Researcher: The target is a DUF3168 domain-containing protein from Lactobacillaceae.

Target sequence: MATSYDYSILYKTFSRLIKSRLNLVMIELYGNGKPPEPPFVAFDIVAPKIPTNYLEDDRTFEAVVSFTIYAKTKLQALNYCNQLRAVLGDLASRDIYEDNDIVMVERMQVQPRYVEESNNYAFMFGFDMRLRLWETYEDNGEGMIEHVKYKEDTK

Starting binder: SEVDRLEAQAAELRALMREVSERGKLEDREANEMQWILLMAKRRLRASAAARAAGESSPSEEERREIERLRREFEQSARFLRDKLAQ

Predicted starting complex, target first:
Amino acid sequence: MATSYDYSILYKTFSRLIKSRLNLVMIELYGNGKPPEPPFVAFDIVAPKIPTNYLEDDRTFEAVVSFTIYAKTKLQALNYCNQLRAVLGDLASRDIYEDNDIVMVERMQVQPRYVEESNNYAFMFGFDMRLRLWETYEDNGEGMIEHVKYKEDTK
Amino acid sequence: SEVDRLEAQAAELRALMREVSERGKLEDREANEMQWILLMAKRRLRASAAARAAGESSPSEEERREIERLRREFEQSARFLRDKLAQ
């Protein structure tokens, strides 16, 4: 049995949430693809595993993720970023986090950002979020994944 | 059963959180903490179900203590939210 965390869960969860609730495309910061036209959101996992604890049997850990709005004007970037921060903290989003075994433990303040590759291209505001997650022991065996899915549905 | 009670308490807490939030009284820190309790309960329920599927027919003492601790955390959180609704 191996322990690991599939960080693509974070990308998929936030990408779908941001598209459905704000109609914005989210990309990976520094990804290989061509960035879309602003406005859009860039996502980064800035601290993938913070050593935090604790309990002898506890597979929980924390991570920090970062969201940056790219937009054509400074006010547009700020306004979208404030909207994003508000949406990501509401109960509808928290229900989605719970379905994906994510807990948001802190939303940090919106700040202007600088990304050198995009200096002349867009204005940027962003914020970080601290998440509490857990590693799965499912392994990599097919049966364990099936059991997790089944048990979540029954209880 | 203890499992059924834990599930019922989680459902109650979610309903209370929604009600307090609709009145604009649910703070981020409170929501974050209560969602952590909900996740810990989900994790415990998942582990308990896996133990039963693996043939462990009765709960260990550690499992029982964890369930009882989570129930107390749910009771405390529910009381806190009910007090907010009464204001």
């Amino acid at each position: 049995m191996a322990t690991s965390y599939d960080y693509s869960i974070l990308y998929k969860t936030f990408s779908r949430l941001i598209k459905s609730r704000l109609n914005l495309v989210m990309i990976e910061l520094y990804g290989n693809g061509k960035p879309p036209e602003p406005p859009f959101v860039a996502f980064d996992i800035v601290a993938p595993k913070i050593p935090t604890n604790y309990l002898e049997d506890d597979r929980t850990f924390e991570a920090v993720v970062s969201f940056t709005i790219y937009a054509k004007t400074k006010l547009q970037a700020l306004n979208y970023c404030n909207q994003l921060r508000a949406v990501l903290g509401d109960l509808a989003s928290r229900d989605i986090y719970e379905d994906n075994d994510i807990v948001m433990v802190e939303r940090m303040q919106v700040q202007p950002r600088y990304v050198e590759e995009s200096n002349n291209y867009a204005f940027m505001f962003g914020f970080d979020m601290r998440l509490r997650l857990w590693e799965t022991y499912e392994d990599n065996g097919e049966g364990m994944i099936e059991h997790v899915k089944y048990k979540e549905d029954t209880k | 059963s203890e499992v059924d009670r834990l599930e019922a308490q989680a459902a109650e807490l979610r309903a209370l959180m929604r009600e307090v939030s609709e009145r604009g009284k649910l703070e981020d820190r409170e929501a974050n903490e209560m969602q952590w309790i909900l996740l810990m309960a989900k994790r415990r329920l998942r582990a308990s179900a896996a133990a039963r599927a693996a043939g462990e027919s009765s709960p260990s003492e550690e499992e029982r203590r964890e369930i009882e601790r989570l129930r107390r955390e749910f009771e405390q959180s529910a009381r806190f939210l009910r007090d907010k609704l009464a204001q």

Modeller: Every structure and binding effect here is computed, not measured.

Researcher: Is Ala31Arg/Lys42Ala likely to make the binder stickier toward the target?

Modeller: No, it is predicted to be far less sticky, so the starting design remains the parent. In its second helix, Ala31 rests against target Arg94, while Lys42 forms a salt bridge with target Asp101 and a hydrogen bond to the backbone of target Glu98. The variant has no reliable pose. Crowding like charges together or removing the lysine's bonds could each be responsible.

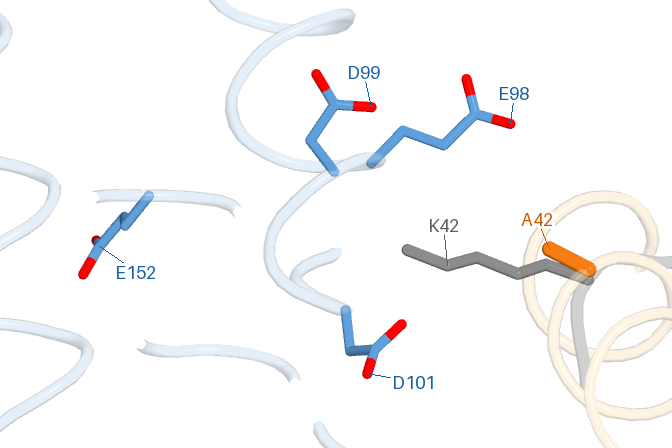
Lys42Ala near target Glu98, Asp99 and Asp101, with the old side chain gray, the new one orange and target residues blue. Dashes in these pictures mark polar contacts in a single prediction; some don't hold up in repeat predictions, and the text doesn't count them.

Researcher: How does Asp28Glu/Leu39Ile change affinity?

Modeller: It raises predicted affinity, and this variant becomes the parent. Both swaps lie in the second helix. Asp28 pairs with target Arg94 and Arg107; the longer Glu28 keeps the Arg107 bridge, bonds to that residue's backbone and touches target Met104. Leu39 meets target Asp101 and Val103, whereas Ile39 meets Glu98, Asp101 and Trp134. The binder also shifts, and neither swap can take sole credit.

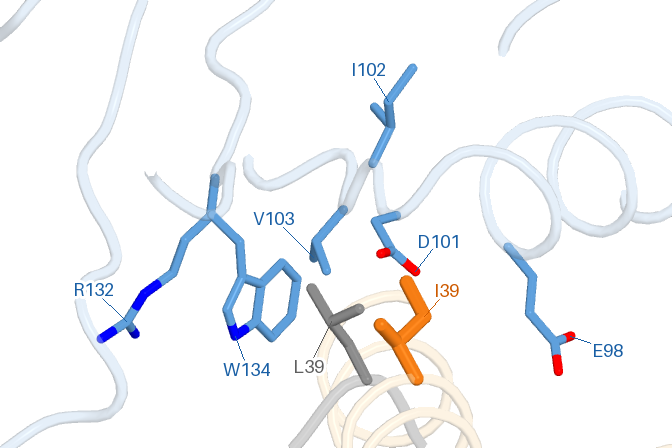
Leu39Ile near target Glu98, Asp101, Val103 and Trp134.

Researcher: Does Arg14Trp/Glu66Arg give the target a stronger partner than the parent?

Modeller: No, a weaker one is predicted, so the parent stays. Arg14, in the first helix, forms a salt bridge with target Glu98; tryptophan instead lies against target Arg94 and Asp95. Position 66, in the third helix, makes no lasting contact either way. The lost charge pair is the likelier cause, though it is not isolated.

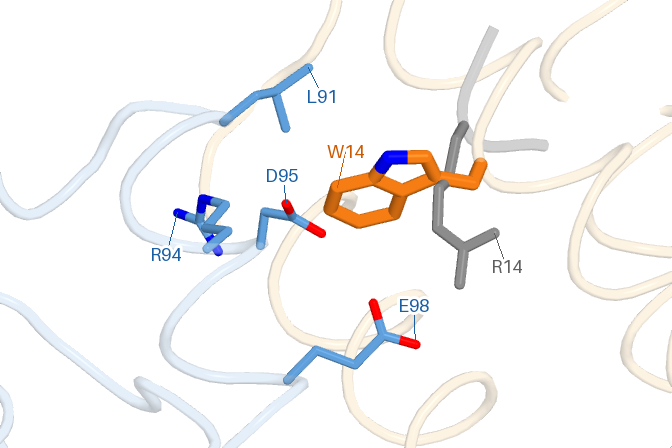
Arg14Trp near target Arg94, Asp95 and Glu98.

Researcher: State how Gln35Tyr alters the interaction.

Modeller: The modelled interaction is enhanced, and the swap is kept. In the second helix, Gln35 touches target Arg94 and bonds to its backbone. Tyrosine lies against target Leu91 and Arg94 and hydrogen-bonds to Asp95, which also gains a salt bridge from binder Arg14. A ring tipped with a hydroxyl seems to suit this partly greasy, partly charged target helix.

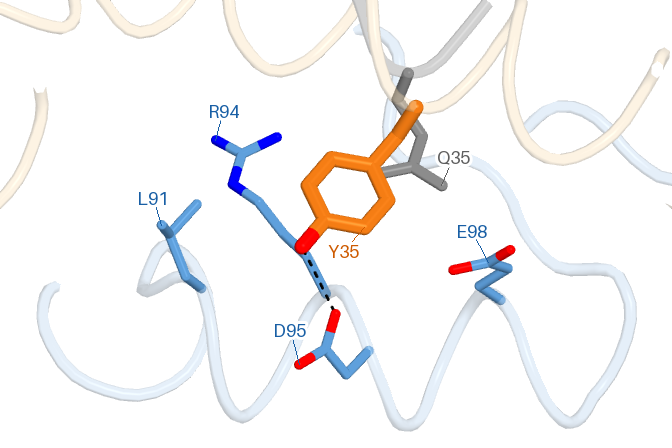
Gln35Tyr near target Leu91, Arg94, Asp95 and Glu98.

Researcher: Say whether Ile39Trp/Met40Arg hurts or helps binding.

Modeller: It is predicted to help, and both swaps carry forward. Trp39 keeps isoleucine's contacts with target Asp101, Val103 and Trp134, loses Glu98 and adds a hydrogen bond to Asp101. Binder Met40 only grazes target Trp134, and Arg40 finds no steady partner. The pose moves, with binder Arg43 trading its bridge to target Asp101 for one to Asp57. The gain belongs to the pair.

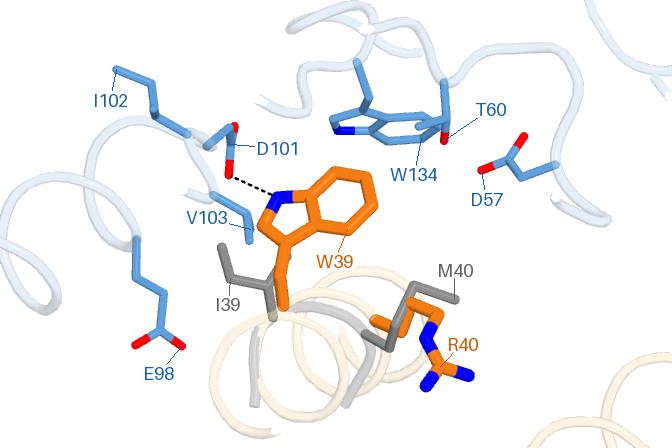
Ile39Trp/Met40Arg near target Asp57, Asp101, Val103 and Trp134.

Researcher: Is Leu26Ala/Glu28Leu likely to make the binder stickier?

Modeller: No, it is expected to be much less sticky, and is dropped. The parent's loop residue Leu26 covers target Leu91, while Glu28 holds target Arg107. No trustworthy pose emerges for the variant. Alanine offers less hydrophobic surface and leucine cannot form a salt bridge, so either loss could matter.

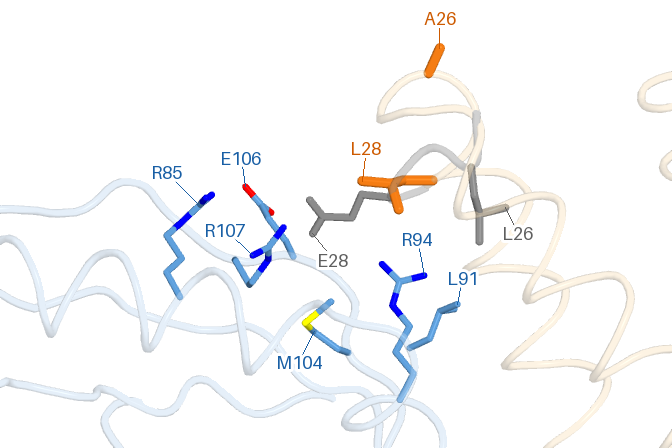
Leu26Ala/Glu28Leu near target Leu91, Arg94 and Arg107.

Researcher: How does Arg52Glu change affinity?

Modeller: Predicted affinity is about unchanged, so the parent stands. Neither side chain at this second-helix position holds on to the target, which may be why reversing the charge is tolerated despite a shift in pose.

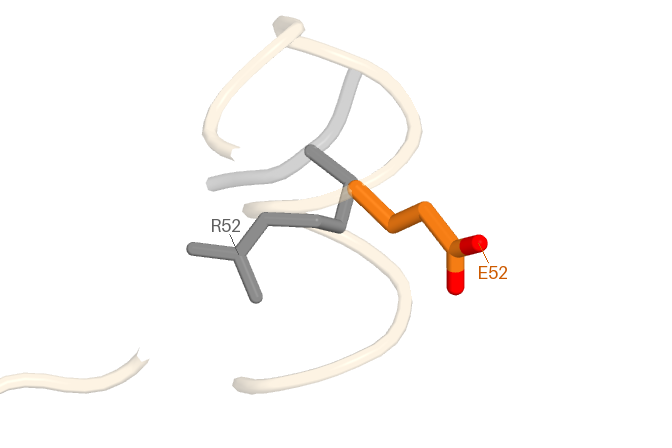
Arg52Glu, with no target residue close enough to draw.

Researcher: Does Arg29Lys give the target a stronger partner?

Modeller: No, a roughly equivalent one is predicted, and Arg29 stays. The binder moves, but this second-helix swap preserves the charge, and neither residue engages the target consistently.

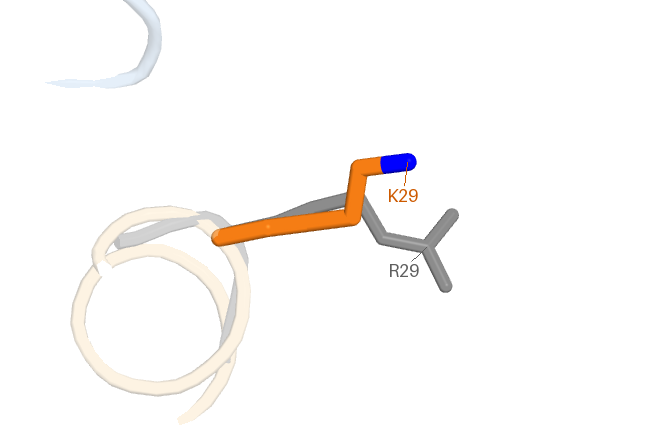
Arg29Lys, with no target residue within drawing range.

Researcher: State how Ala31Trp alters the interaction.

Modeller: The computed interaction is greatly diminished, so alanine stays. Ala31 sits against target Arg94. Tryptophan reaches target Leu91 as well, but the binder shifts: its Ser21 and Leu26 leave Leu91, and its Tyr35 stops pressing on target Asp95. New contacts from binder Arg18 do not make up the difference. The bulky ring appears to disrupt a close fit.

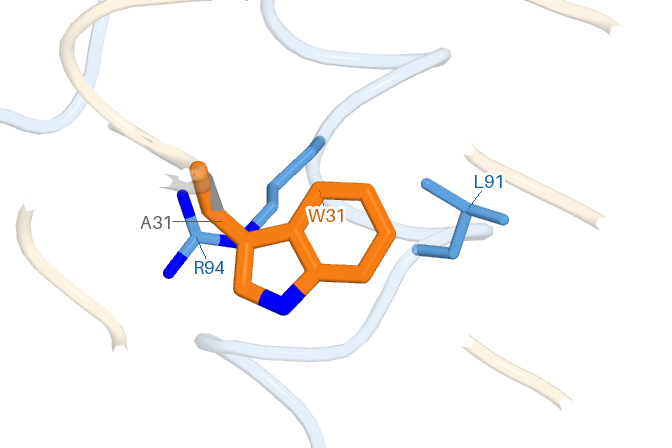
Ala31Trp near target Leu91 and Arg94.

Researcher: Say whether Trp39Val hurts or helps binding.

Modeller: It helps predicted binding, giving a new parent. Valine gives up tryptophan's hydrogen bond and packing with target Asp101, keeps Val103 and Trp134, and adds Glu98. In the shifted pose, binder Trp36 regains target Trp134, and binder Lys42 bridges to target Asp99 instead of Asp101. A compact side chain may let its neighbours settle better.

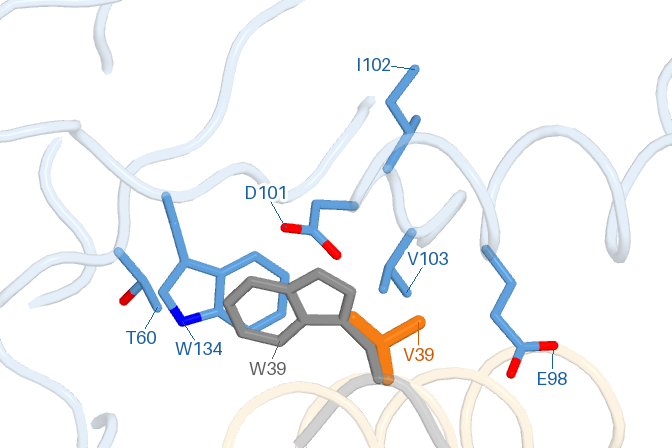
Trp39Val near target Glu98, Asp101, Val103 and Trp134.

Researcher: Is Val39Leu likely to make the binder stickier?

Modeller: No, the prediction is less sticky, so valine stays. Leucine touches target Asp101 and Val103 but misses Glu98 and Trp134, and binder Lys42 swings back from target Asp99 to Asp101. Size alone is a poor explanation, since tryptophan belongs to an earlier improvement. Shape may matter more: isoleucine, tryptophan and valine all reach target Trp134, and leucine does not.

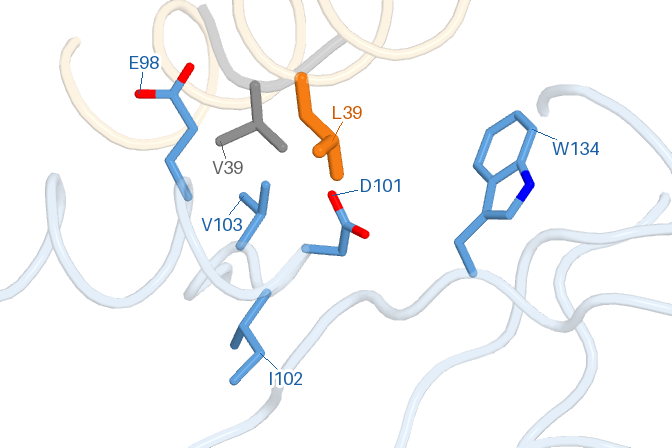
Val39Leu near target Glu98, Asp101, Val103 and Trp134.

Researcher: How does Arg69Lys change affinity?

Modeller: It leaves computed affinity about the same and is not kept. Arg69, in the third helix, lies against target Glu56 and forms a salt bridge with it. Lysine loses the packing but keeps the bridge, suggesting that either positive residue serves.

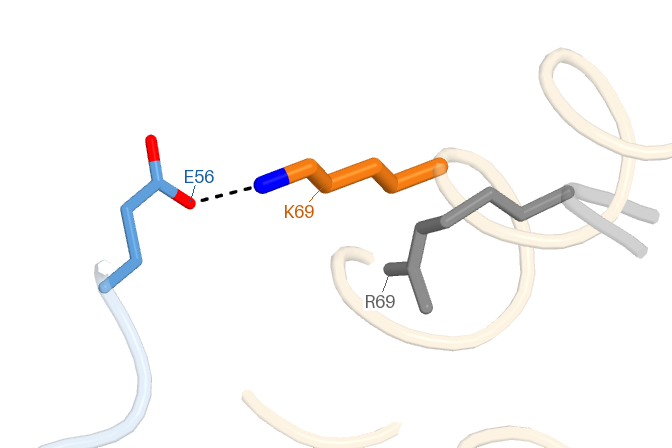
Arg69Lys near target Glu56.

Researcher: Does Glu56Thr, at the binder's own position 56, give the target a stronger partner?

Modeller: No, a comparable one is expected, and the parent is retained. This loop position has no persistent target contact as either glutamate or threonine.

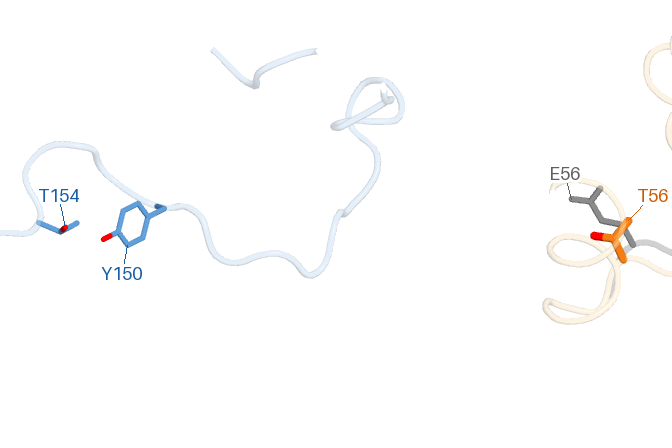
Binder swap Glu56Thr near target Tyr150 and Thr154.

Researcher: State how Glu56Phe in the binder alters the interaction.

Modeller: The predicted interaction is essentially unaltered, so glutamate stays. The pose changes, but the aromatic ring, like the glutamate, finds no stable hold on the target.

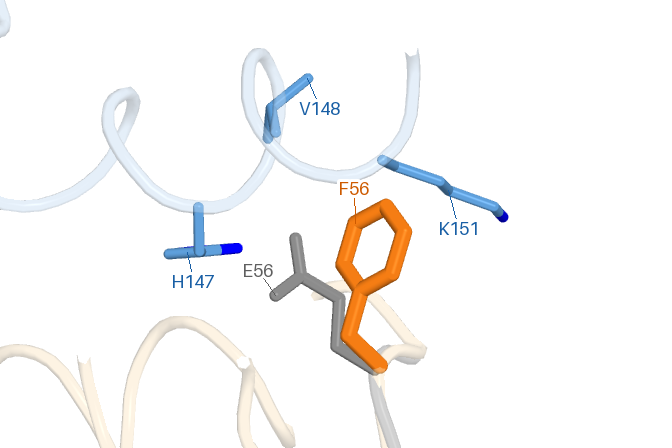
Binder swap Glu56Phe near target His147, Val148 and Lys151, with the old binder laid onto the new pose.

Researcher: Say whether Arg46Gln hurts or helps binding.

Modeller: Neither, by prediction, and the parent stands. Arg46, in the second helix, forms a salt bridge with target Asp101, while glutamine makes no steady contact. Binder Lys42 moves from target Asp99 to Asp101, which may compensate.

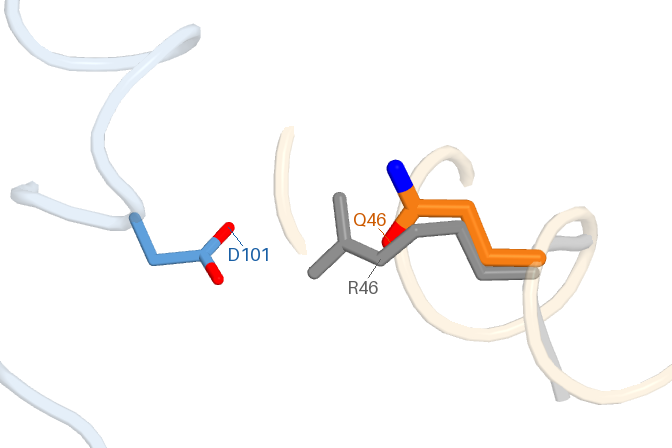
Arg46Gln near target Asp101.

Researcher: Which design comes out best overall?

Modeller: The one carrying Asp28Glu/Gln35Tyr/Leu39Val/Met40Arg. It is predicted to bind far better than the start, with a confidently modelled interface.

Final binder: SEVDRLEAQAAELRALMREVSERGKLEEREANEMYWILVRAKRRLRASAAARAAGESSPSEEERREIERLRREFEQSARFLRDKLAQ

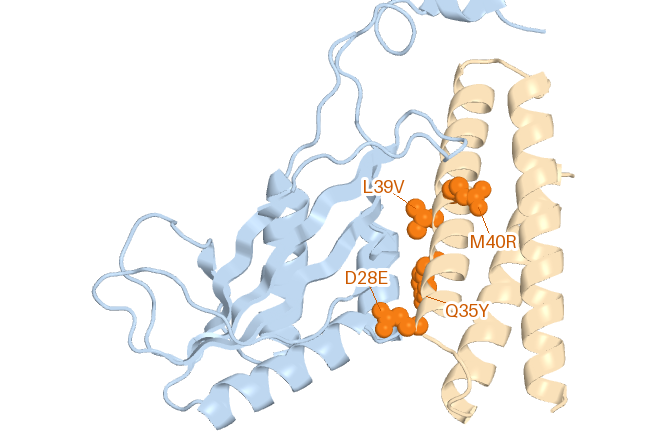
The whole final complex, with the target pale blue, the binder pale orange and side chains that differ from the start as orange spheres.

Researcher: What does this target want from a binder?

Modeller: The predictions favor an interface carried by the binder's second helix. Single swaps give the clearest guidance: a small residue at 31 against target Arg94, tyrosine at 35 spanning target Leu91, Arg94 and Asp95, and compact valine at 39 against target Glu98, Val103 and Trp134. Binder Asn32 bonds to target Arg94 and the Val105 backbone, and binder Trp36 covers the target's strands, though no variant probes either.

Around that core, the models favor complementary charges: binder Glu28 for target Arg107, and binder Arg14, Lys42 and Arg43 for the target's acidic stretch from Asp95 to Asp101. Hydrophobic binder Leu26 covers target Leu91. These preferences rest on paired swaps or contacts alone, so they are less certain. Either arginine or lysine at 69 suits target Glu56.

The predictions argue against bulk at 31, leucine at 39, and stripping the binder's Leu26 and Glu28 together. The swaps tried at binder positions 29, 46, 52 and 56 offer no expected gain.